# Side-chain edits in a nanobody against a Rap1a domain protein

This site asks a binder to handle two kinds of chemistry at once. Its helices and loops set aromatic and aliphatic side chains beside charges of both signs, and covering the greasy surface risks stripping water from those charges. The target is a Rap1a immunity protein domain-containing protein from Alcaligenaceae, and the binder is a nanobody (VHH). All structures and outcomes here come from computational prediction, with no assay behind them.

Target sequence: MMKKHITLLCQALASATVSAQQAPAATTTEKFVTTCANTANVAAQNFCHGYGQGVYETYLVTRHPKNAPDFICAQTATLTRQQHIDNFIKWSAAHPQFKQASASDTILRYLGETFPCKR

Starting nanobody: DVQLVESGGGLVQPGGSLRLSCVASGFTFKDWGTGWVRQAPGKGLEWVSYITYSGNKRYADSVEGRFAISRDNAKNTLYLQMNRLKPEDTAVYYCAKEYGSVLLARQGLFKIAGQGTQVTVSS

Backbone model:
Amino acid sequence: MMKKHITLLCQALASATVSAQQAPAATTTEKFVTTCANTANVAAQNFCHGYGQGVYETYLVTRHPKNAPDFICAQTATLTRQQHIDNFIKWSAAHPQFKQASASDTILRYLGETFPCKR
Amino acid sequence: DVQLVESGGGLVQPGGSLRLSCVASGFTFKDWGTGWVRQAPGKGLEWVSYITYSGNKRYADSVEGRFAISRDNAKNTLYLQMNRLKPEDTAVYYCAKEYGSVLLARQGLFKIAGQGTQVTVSS
């Protein structure tokens, strides 16, 4: 009458070594175009469309009348996002100077050149 | 290394004109936006004008209608035609190159690399 206590401590919690993660490298124009051209890959197409939308929405929320004025005046109700992507791919091929630039910057350059704001 | 060499400044009377030039080297001039910033005595840098690689032009409100920016890609040269000059246009004028971000360029933030050229407008 008295069970010896078996103290079972299986608390070998695998200590995940949390290292400081390096920030991912910015997506280049070349990489973005290659990803968008992979039309049979659903994940690549989802990335392509989401990336483009995220870039444009960030532009919209960072506008300021004096300090960050509009330079894209896109009244684009007549073009789909895929049509914008297709036009961007053609445009970027004609602008090899931006091949290694950030895709986010090159997308905004495309939109500003294609849909300029008049004063 | 980027080099920007400004010239064409001087002393003029109010209502006068000057043409500034900037010869660029150390980068592919035709592929990048360039512009003008100025620093009046005792003041910070003020963005004046910029022209994109494709020729689209923008001006600060204080100079629009009086100043005209242009570029000559064959000569790697940026120009600023300044007309109807006012005493408040007195400043050192610097040629500037974009940092490679359209969002920074939208904020009037440009890279200076030259000594600038003095413009003095005085009666």
């Amino acid at each position: 009458m008295m069970k010896k206590h078996i103290t079972l401590l299986c608390q070998a919690l695998a200590s995940a070594t949390v290292s400081a993660q390096q920030a991912p490298a910015a997506t280049t124009t070349e990489k973005f175009v290659t990803t968008c051209a992979n039309t049979a890959n659903v994940a690549a197409q989802n990335f392509c469309h989401g990336y483009g939308q995220g870039v444009y929405e960030t532009y919209l929320v960072t506008r300021h009348p004096k300090n960050a004025p509009d330079f894209i005046c896109a009244q684009t109700a007549t073009l789909t996002r895929q049509q914008h992507i297709d036009n961007f791919i053609k445009w970027s091929a004609a602008h090899p100077q931006f091949k290694q630039a950030s895709a986010s910057d090159t997308i905004l350059r495309y939109l500003g050149e294609t849909f300029p704001c008049k004063r | 290394d980027v080099q920007l060499v400004e010239s064409g400044g001087g002393l003029v009377q109010p209502g006068g004109s000057l043409r500034l030039s900037c010869v660029a080297s150390g980068f592919t001039f035709k592929d990048w936006g360039t512009g003008w910033v100025r620093q009046a005595p005792g003041k910070g840098l003020e963005w004046v004008s910029y022209i994109t690689y494709s020729g689209n032009k923008r001006y600060a409100d204080s100079v629009e209608g009086r100043f005209a920016i242009s570029r000559d890609n064959a000569k790697n040269t940026l120009y600023l035609q300044m007309n109807r000059l006012k005493p408040e246009d007195t400043a050192v004028y610097y040629c500037a190159k974009e940092y490679g971000s359209v969002l920074l360029a939208r904020q009037g933030l440009f890279k200076i690399a030259g000594q600038g050229t003095q413009v003095t407008v005085s009666s």

Numbering runs sequentially along each chain and follows no antibody scheme. The nanobody's three binding loops are called CDR1, CDR2 and CDR3. Each mutant is made from, and compared with, the current lead, which at first is the starting design.

Mutant 1. Glu98Arg reverses a charge at the base of CDR3, where the binder's glutamate forms a salt bridge with target Arg109. The mutant ranks lower. It cannot be placed reliably on the target, so its contacts are unknown, but replacing an attractive pair with two positive charges is a likely cause.

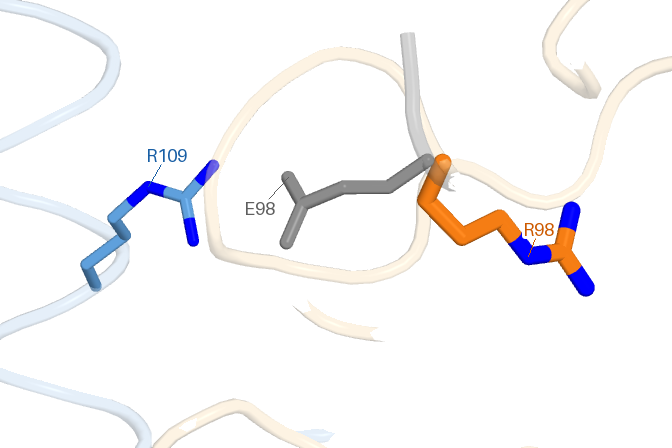
Glu98Arg near target Arg109, overlaid on the earlier design's pose, with the old side chain gray, the new one orange and the target blue. Each close-up shows one of several predicted models, with close polar atoms joined by dashes; the discussion ignores those that don't recur across predictions.

Mutant 2. Tyr53Asn alters a CDR2 residue that hydrogen-bonds to target His95 and rests against both His95 and Phe98. The predicted effect is negative, and no dependable binding geometry emerges. Asparagine can still make hydrogen bonds, so the missing ring probably matters more: a short amide covers little of an aromatic patch.

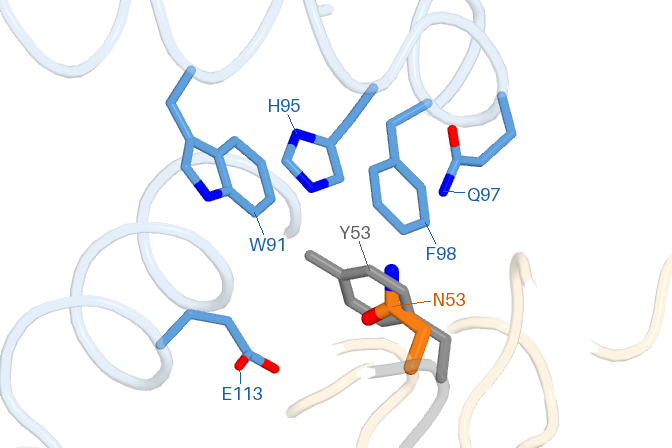
Tyr53Asn with target Trp91, His95, Gln97, Phe98 and Glu113.

Mutant 3. Gly100Ala adds a methyl group in CDR3, where the glycine only grazes target Asp105 and Arg109. This ranks below the current lead, with the binder's position left uncertain. Such faint contacts do not explain the result, though the edit may alter the shapes this loop prefers.

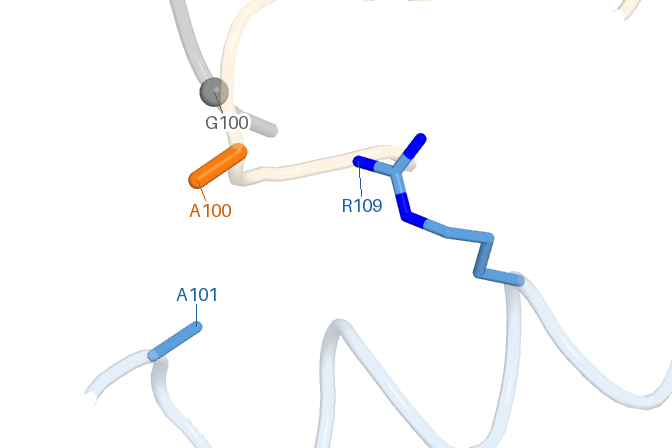
Gly100Ala with target Ala101 and Arg109.

Mutant 4. Asn56Arg lengthens a CDR2 side chain that hydrogen-bonds to target Glu113. The predicted effect is large and positive. The arginine forms a salt bridge with Glu113 and also lies against target Pro116, so it plausibly gains from both charge and reach. This mutant becomes the current lead.

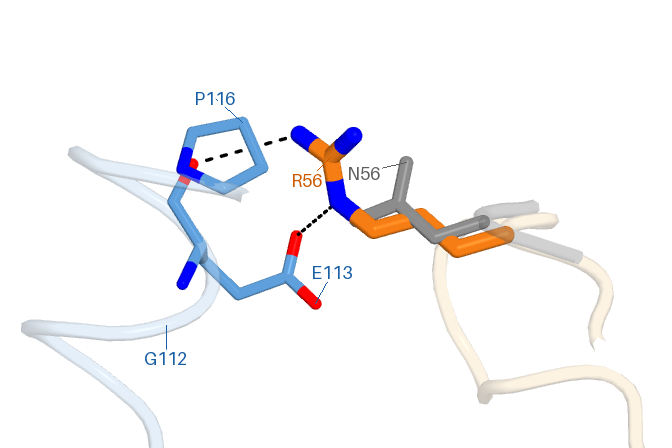
Asn56Arg with target Gly112, Glu113 and Pro116.

Mutant 5. Ser54Asn changes another CDR2 partner of target Glu113, a serine that hydrogen-bonds to it. The mutant ranks far lower and yields no trustworthy model of the complex. An amide holds its donor at a different distance and angle from a hydroxyl, which may spoil the bond without offering any charge in compensation.

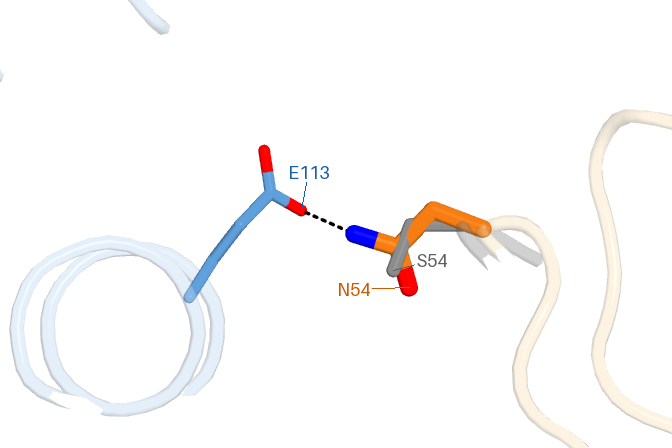
Ser54Asn with target Glu113.

Mutant 6. Arg56Lys exchanges one positive side chain for another where the binder pairs with target Glu113 and touches Pro116. The predicted effect is strongly negative. Lysine keeps the salt bridge but loses the proline contact, while binder Val102 gains packing against target Asp105. In this design, arginine's broad, flat tip may provide support that charge alone does not, although the contact change is small for so large a drop.

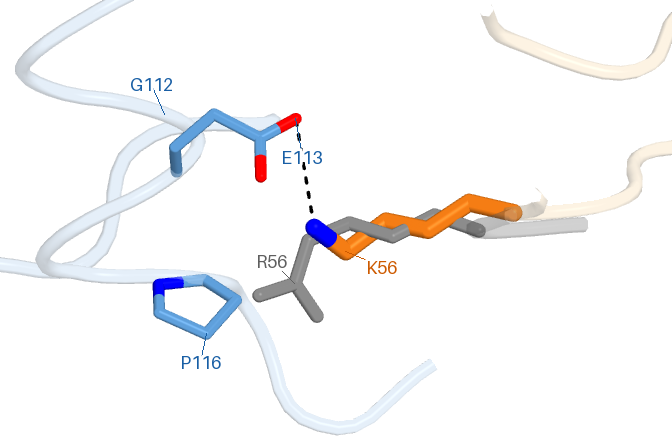
Arg56Lys with target Gly112, Glu113 and Pro116.

Mutant 7. Glu98Asp, Leu103Val and Arg106Ser shorten three CDR3 side chains. The glutamate pairs with target Arg109, and the leucine sits against target Phe71 and Leu108. The arginine lies across target Tyr59, Ala68, Pro69 and Phe71 and hydrogen-bonds to the backbone of Thr62 and Pro69. Together the edits rank far lower, and the prediction settles on no clear arrangement. The shorter side chains may fall short of their partners, but the loss cannot be assigned to any one.

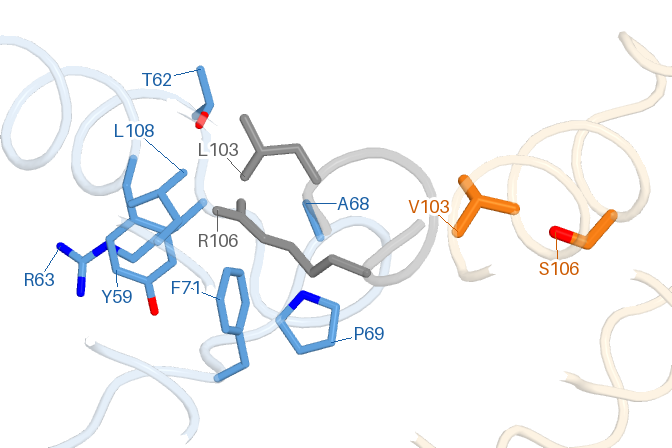
Arg106Ser and Leu103Val overlaid on the earlier design's pose, with target residues including Tyr59, Pro69, Phe71 and Leu108.

Mutant 8. Gly100Glu puts an acid where the binder's glycine brushes target Asp105 and Arg109. A large negative effect is predicted, with no reliable contacts to inspect. Any attraction to Arg109 may be outweighed by repulsion from Asp105 or by a change in loop shape.

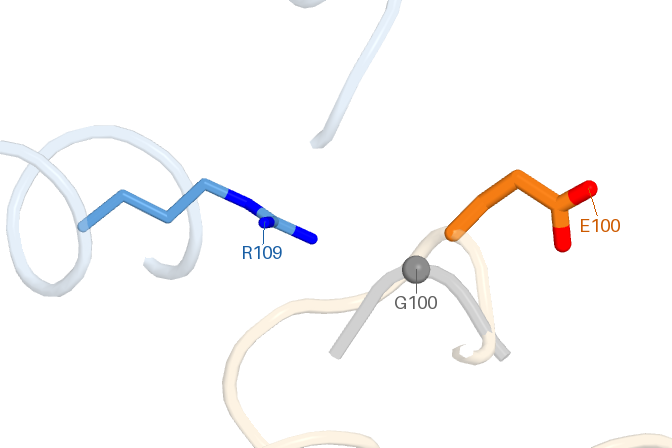
Gly100Glu overlaid on the earlier design's pose, beside target Arg109.

Mutant 9. Arg56Asn, Gly100Asn and Arg106Gly come together. Binder Arg56 engages target Glu113 and Pro116, the glycine skims Asp105 and Arg109, and binder Arg106 spans the target patch around Tyr59, Pro69 and Phe71. The combination ranks far lower, and its placement is unresolved. It undoes the favorable edit of mutant 4 and removes a well-connected side chain, either of which could hurt. It says little about Gly100Asn alone.

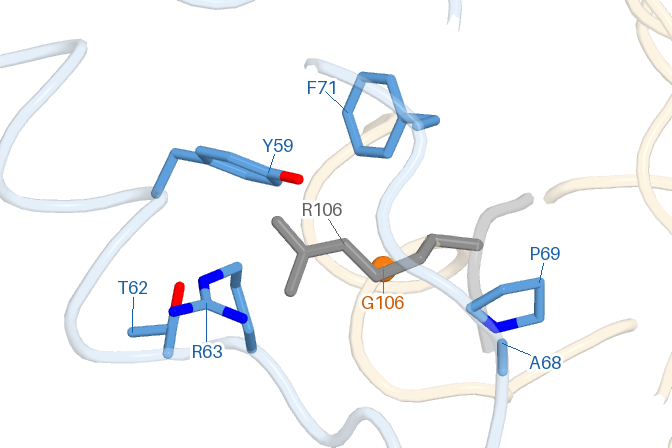
Arg106Gly with target residues including Tyr59, Ala68, Pro69 and Phe71.

Mutant 10. Ser101Lys introduces a long, positive side chain at a CDR3 position with only marginal contact to target Asp105 and Arg109. The predicted effect is sharply negative. With no credible complex to examine, crowding and repulsion from Arg109 are only possible explanations.

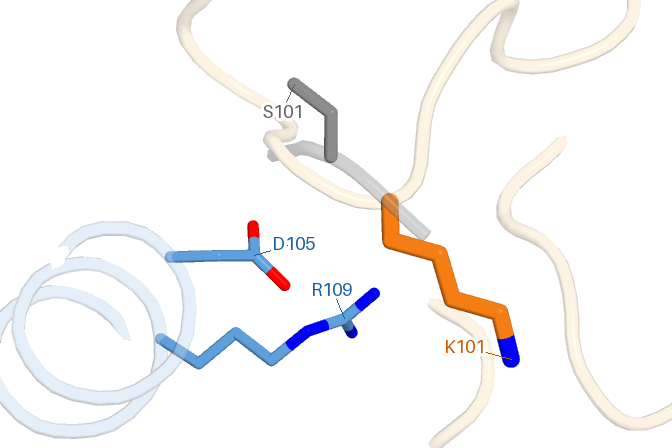
Ser101Lys with target Asp105 and Arg109.

Mutant 11. Gly100Ala returns, now in a binder carrying Arg56, where the glycine still scarcely meets target Asp105 and Arg109. It ranks far below the current lead, again without a well-defined position on the target. The added salt bridge in CDR2 apparently does not offset whatever alanine disturbs in CDR3.

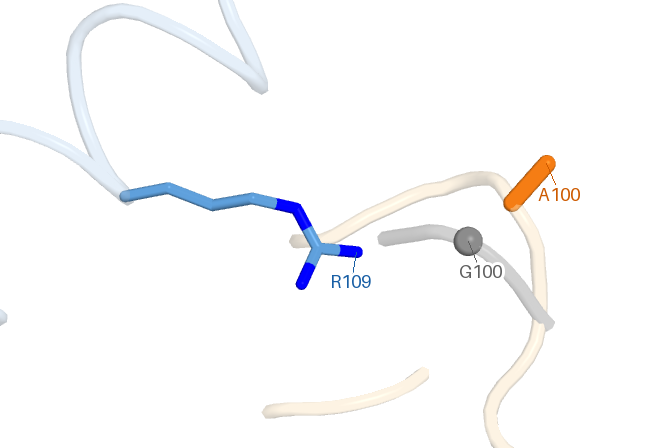
Gly100Ala overlaid on the earlier design's pose, beside target Arg109.

Mutant 12. Ser54Lys, Arg56Leu and Arg106His replace two polar partners of target Glu113, along with the arginine that covers the target patch around Tyr59 and Phe71. The predicted effect is negative. Binder Lys54 takes over the salt bridge to Glu113, Leu56 finds no lasting contact, and His106 touches only Phe71. Binder Tyr53 adds a hydrogen bond to Glu113, and binder Gln107 meets target Ala68. The relocated charge may make up for some of the losses, but the edits cannot be separated.

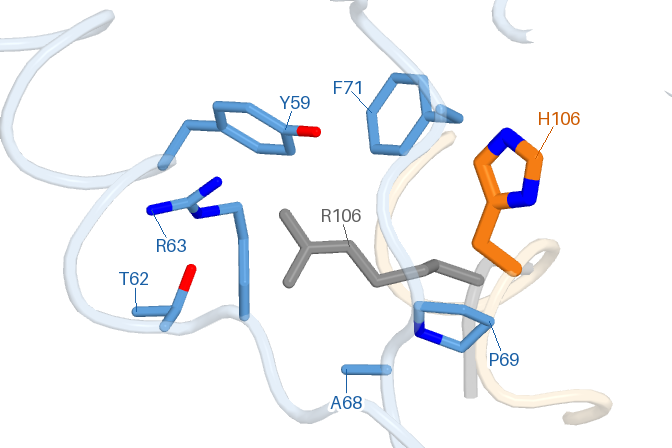
Arg106His with target residues including Tyr59, Ala68, Pro69 and Phe71.

Mutant 13. Tyr53Phe removes the hydroxyl from a binder residue that hydrogen-bonds to target His95 and contacts His95, Phe98 and Glu113. The mutant ranks higher. Phenylalanine gives up the hydrogen bond, keeps the packing and adds target Trp91, while binder Arg106 picks up target Arg63. Read with mutant 2, this suggests that the ring is what suits this patch, and that the hydroxyl may not repay the cost of shedding its water. Phe53 joins Arg56 in the current lead.

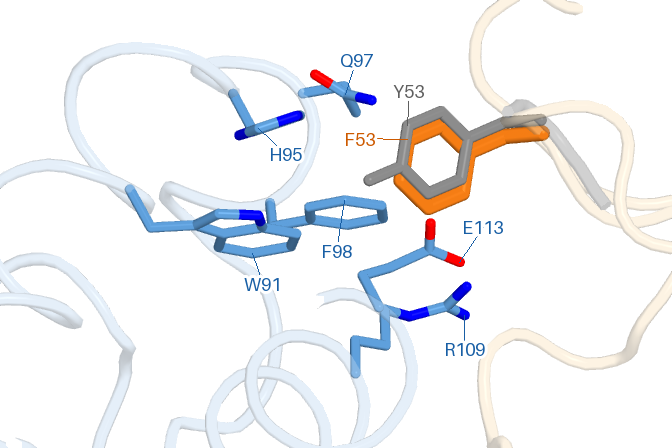
Tyr53Phe with target residues including Trp91, His95, Phe98 and Glu113.

Mutant 14. Arg58Phe places a ring just past CDR2, where the arginine makes only glancing contact with target Pro69. The predicted effect is large and negative. Binder Phe58 and Trp47 now press on Pro69, binder Tyr50 meets target Phe71, and binder Arg56 trades a hydrogen bond to the backbone of target Glu113 for one to that of Phe71. Meanwhile binder Leu103 loses Phe71, and binder Arg106 loses its bond to the backbone of target Ala68. The new packing seems to shift the interface at the expense of CDR3.

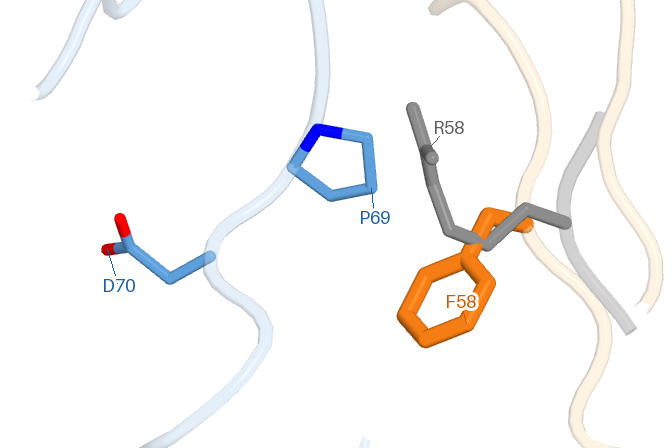
Arg58Phe with target Pro69 and Asp70.

Mutant 15. Phe29Val, Gly100Asn and Arg106Tyr alter CDR1 and CDR3. Binder Phe29 has no persistent target contact, and the glycine lightly touches target Asp105 and Arg109. The arginine lies against target Tyr59, Arg63, Ala68, Pro69 and Phe71, with hydrogen bonds to the backbone of Tyr59, Thr62 and Ala68. This mutant ranks higher, and all three edits enter the current lead. Binder Val29 stays out of steady contact, Asn100 just grazes Asp105, and Tyr106 rests on Phe71 alone. The backbone of binder Asp31 gains a hydrogen bond to target Gln97, and binder Val102 gains packing against Asp105. The loops may settle more favorably, but the contacts do not clearly explain the gain, and no single edit can take credit. Evidently position 100 need not always be glycine.

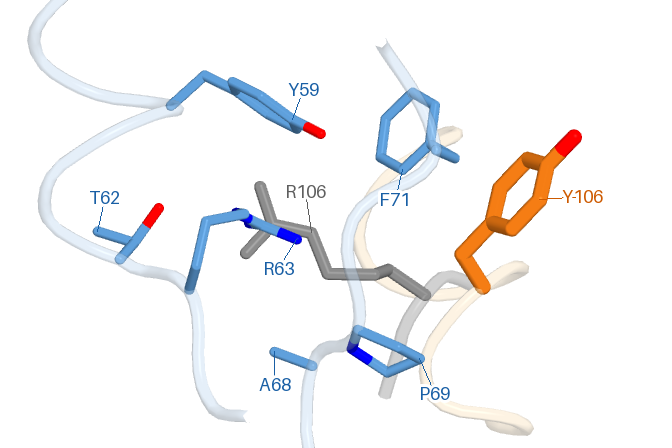
Arg106Tyr with target residues including Tyr59, Ala68, Pro69 and Phe71.

Mutant 16. Arg56Lys is repeated in this new setting, where the arginine still pairs with target Glu113 and touches Pro116. The ranking is essentially unchanged, and the current lead keeps arginine. As in mutant 6, lysine holds the salt bridge and loses the proline, so the local contacts do not explain the different outcomes. Perhaps the edited loops make that extra support less important.

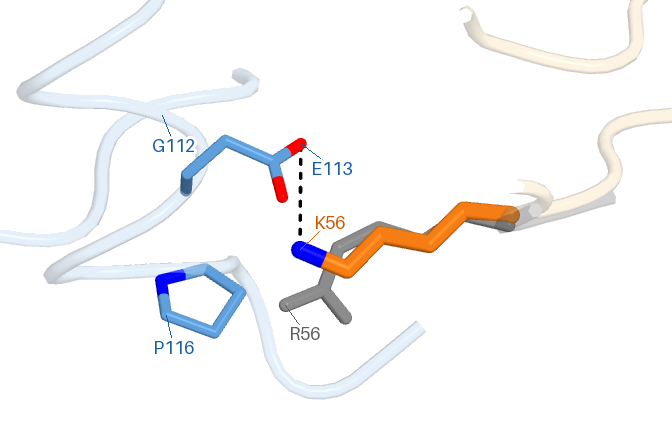
Arg56Lys beside target Gly112, Glu113 and Pro116.

Mutant 17. Leu103Ile moves the branch point of the CDR3 side chain that sits against target Phe71 and Leu108. The predicted effect is neutral, and leucine stays. Isoleucine reaches the same two residues, probably because it offers similar size and hydrophobicity.

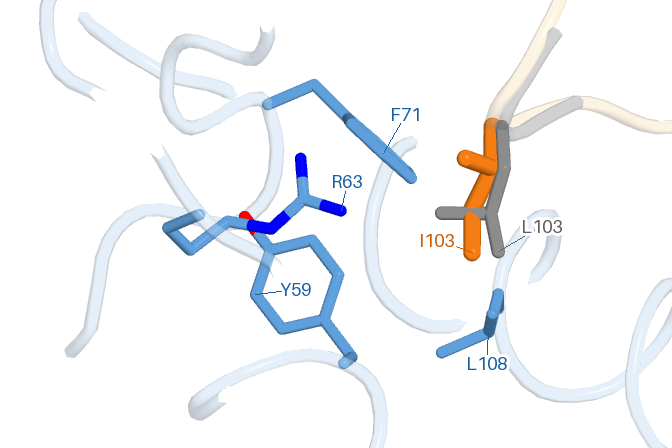
Leu103Ile with target Tyr59, Arg63, Phe71 and Leu108.

The best design overall is mutant 15, which carries Phe29Val, Tyr53Phe, Asn56Arg, Gly100Asn and Arg106Tyr. It ranks far higher than the start, and its interface is predicted with confidence.

Final sequence: DVQLVESGGGLVQPGGSLRLSCVASGFTVKDWGTGWVRQAPGKGLEWVSYITFSGRKRYADSVEGRFAISRDNAKNTLYLQMNRLKPEDTAVYYCAKEYNSVLLAYQGLFKIAGQGTQVTVSS

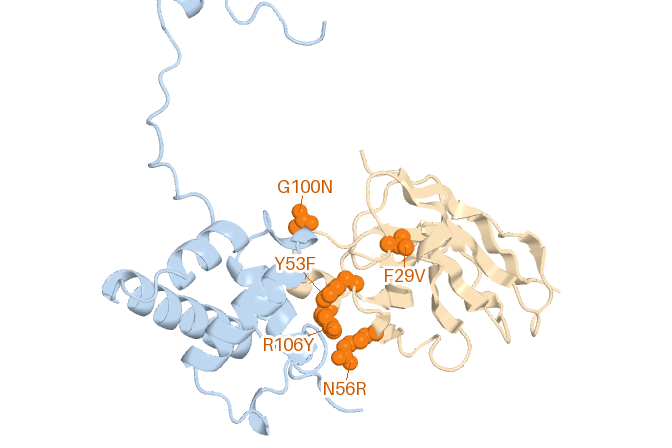
The whole final complex, with the target pale blue, the binder pale orange and the side chains that differ from the start as orange spheres.

Against this target, the predictions favor a binder that gives the charges partners and covers the hydrophobic surface beside them. Target Glu113 is best served by serine at binder position 54 and a positive side chain at 56, where arginine is more dependable than lysine. Target Arg109 is matched by glutamate at binder position 98.

For packing, the predictions favor a ring at binder position 53, preferably phenylalanine, against target Trp91, His95 and Phe98, with binder Asp31 and Trp32 alongside at target Gln97. Binder Val102 and either leucine or isoleucine at 103 cover target Phe71 and Leu108. Binder Tyr106 also meets Phe71, though it is supported only in combination with Val29 and Asn100.

In the binder, the predictions argue against arginine at 98, lysine at 101, asparagine at 53 or 54, alanine or glutamate at 100, and shortening several CDR3 contact residues at once. They also disfavor phenylalanine at 58, where new contacts at the edge of the site come with losses at its center.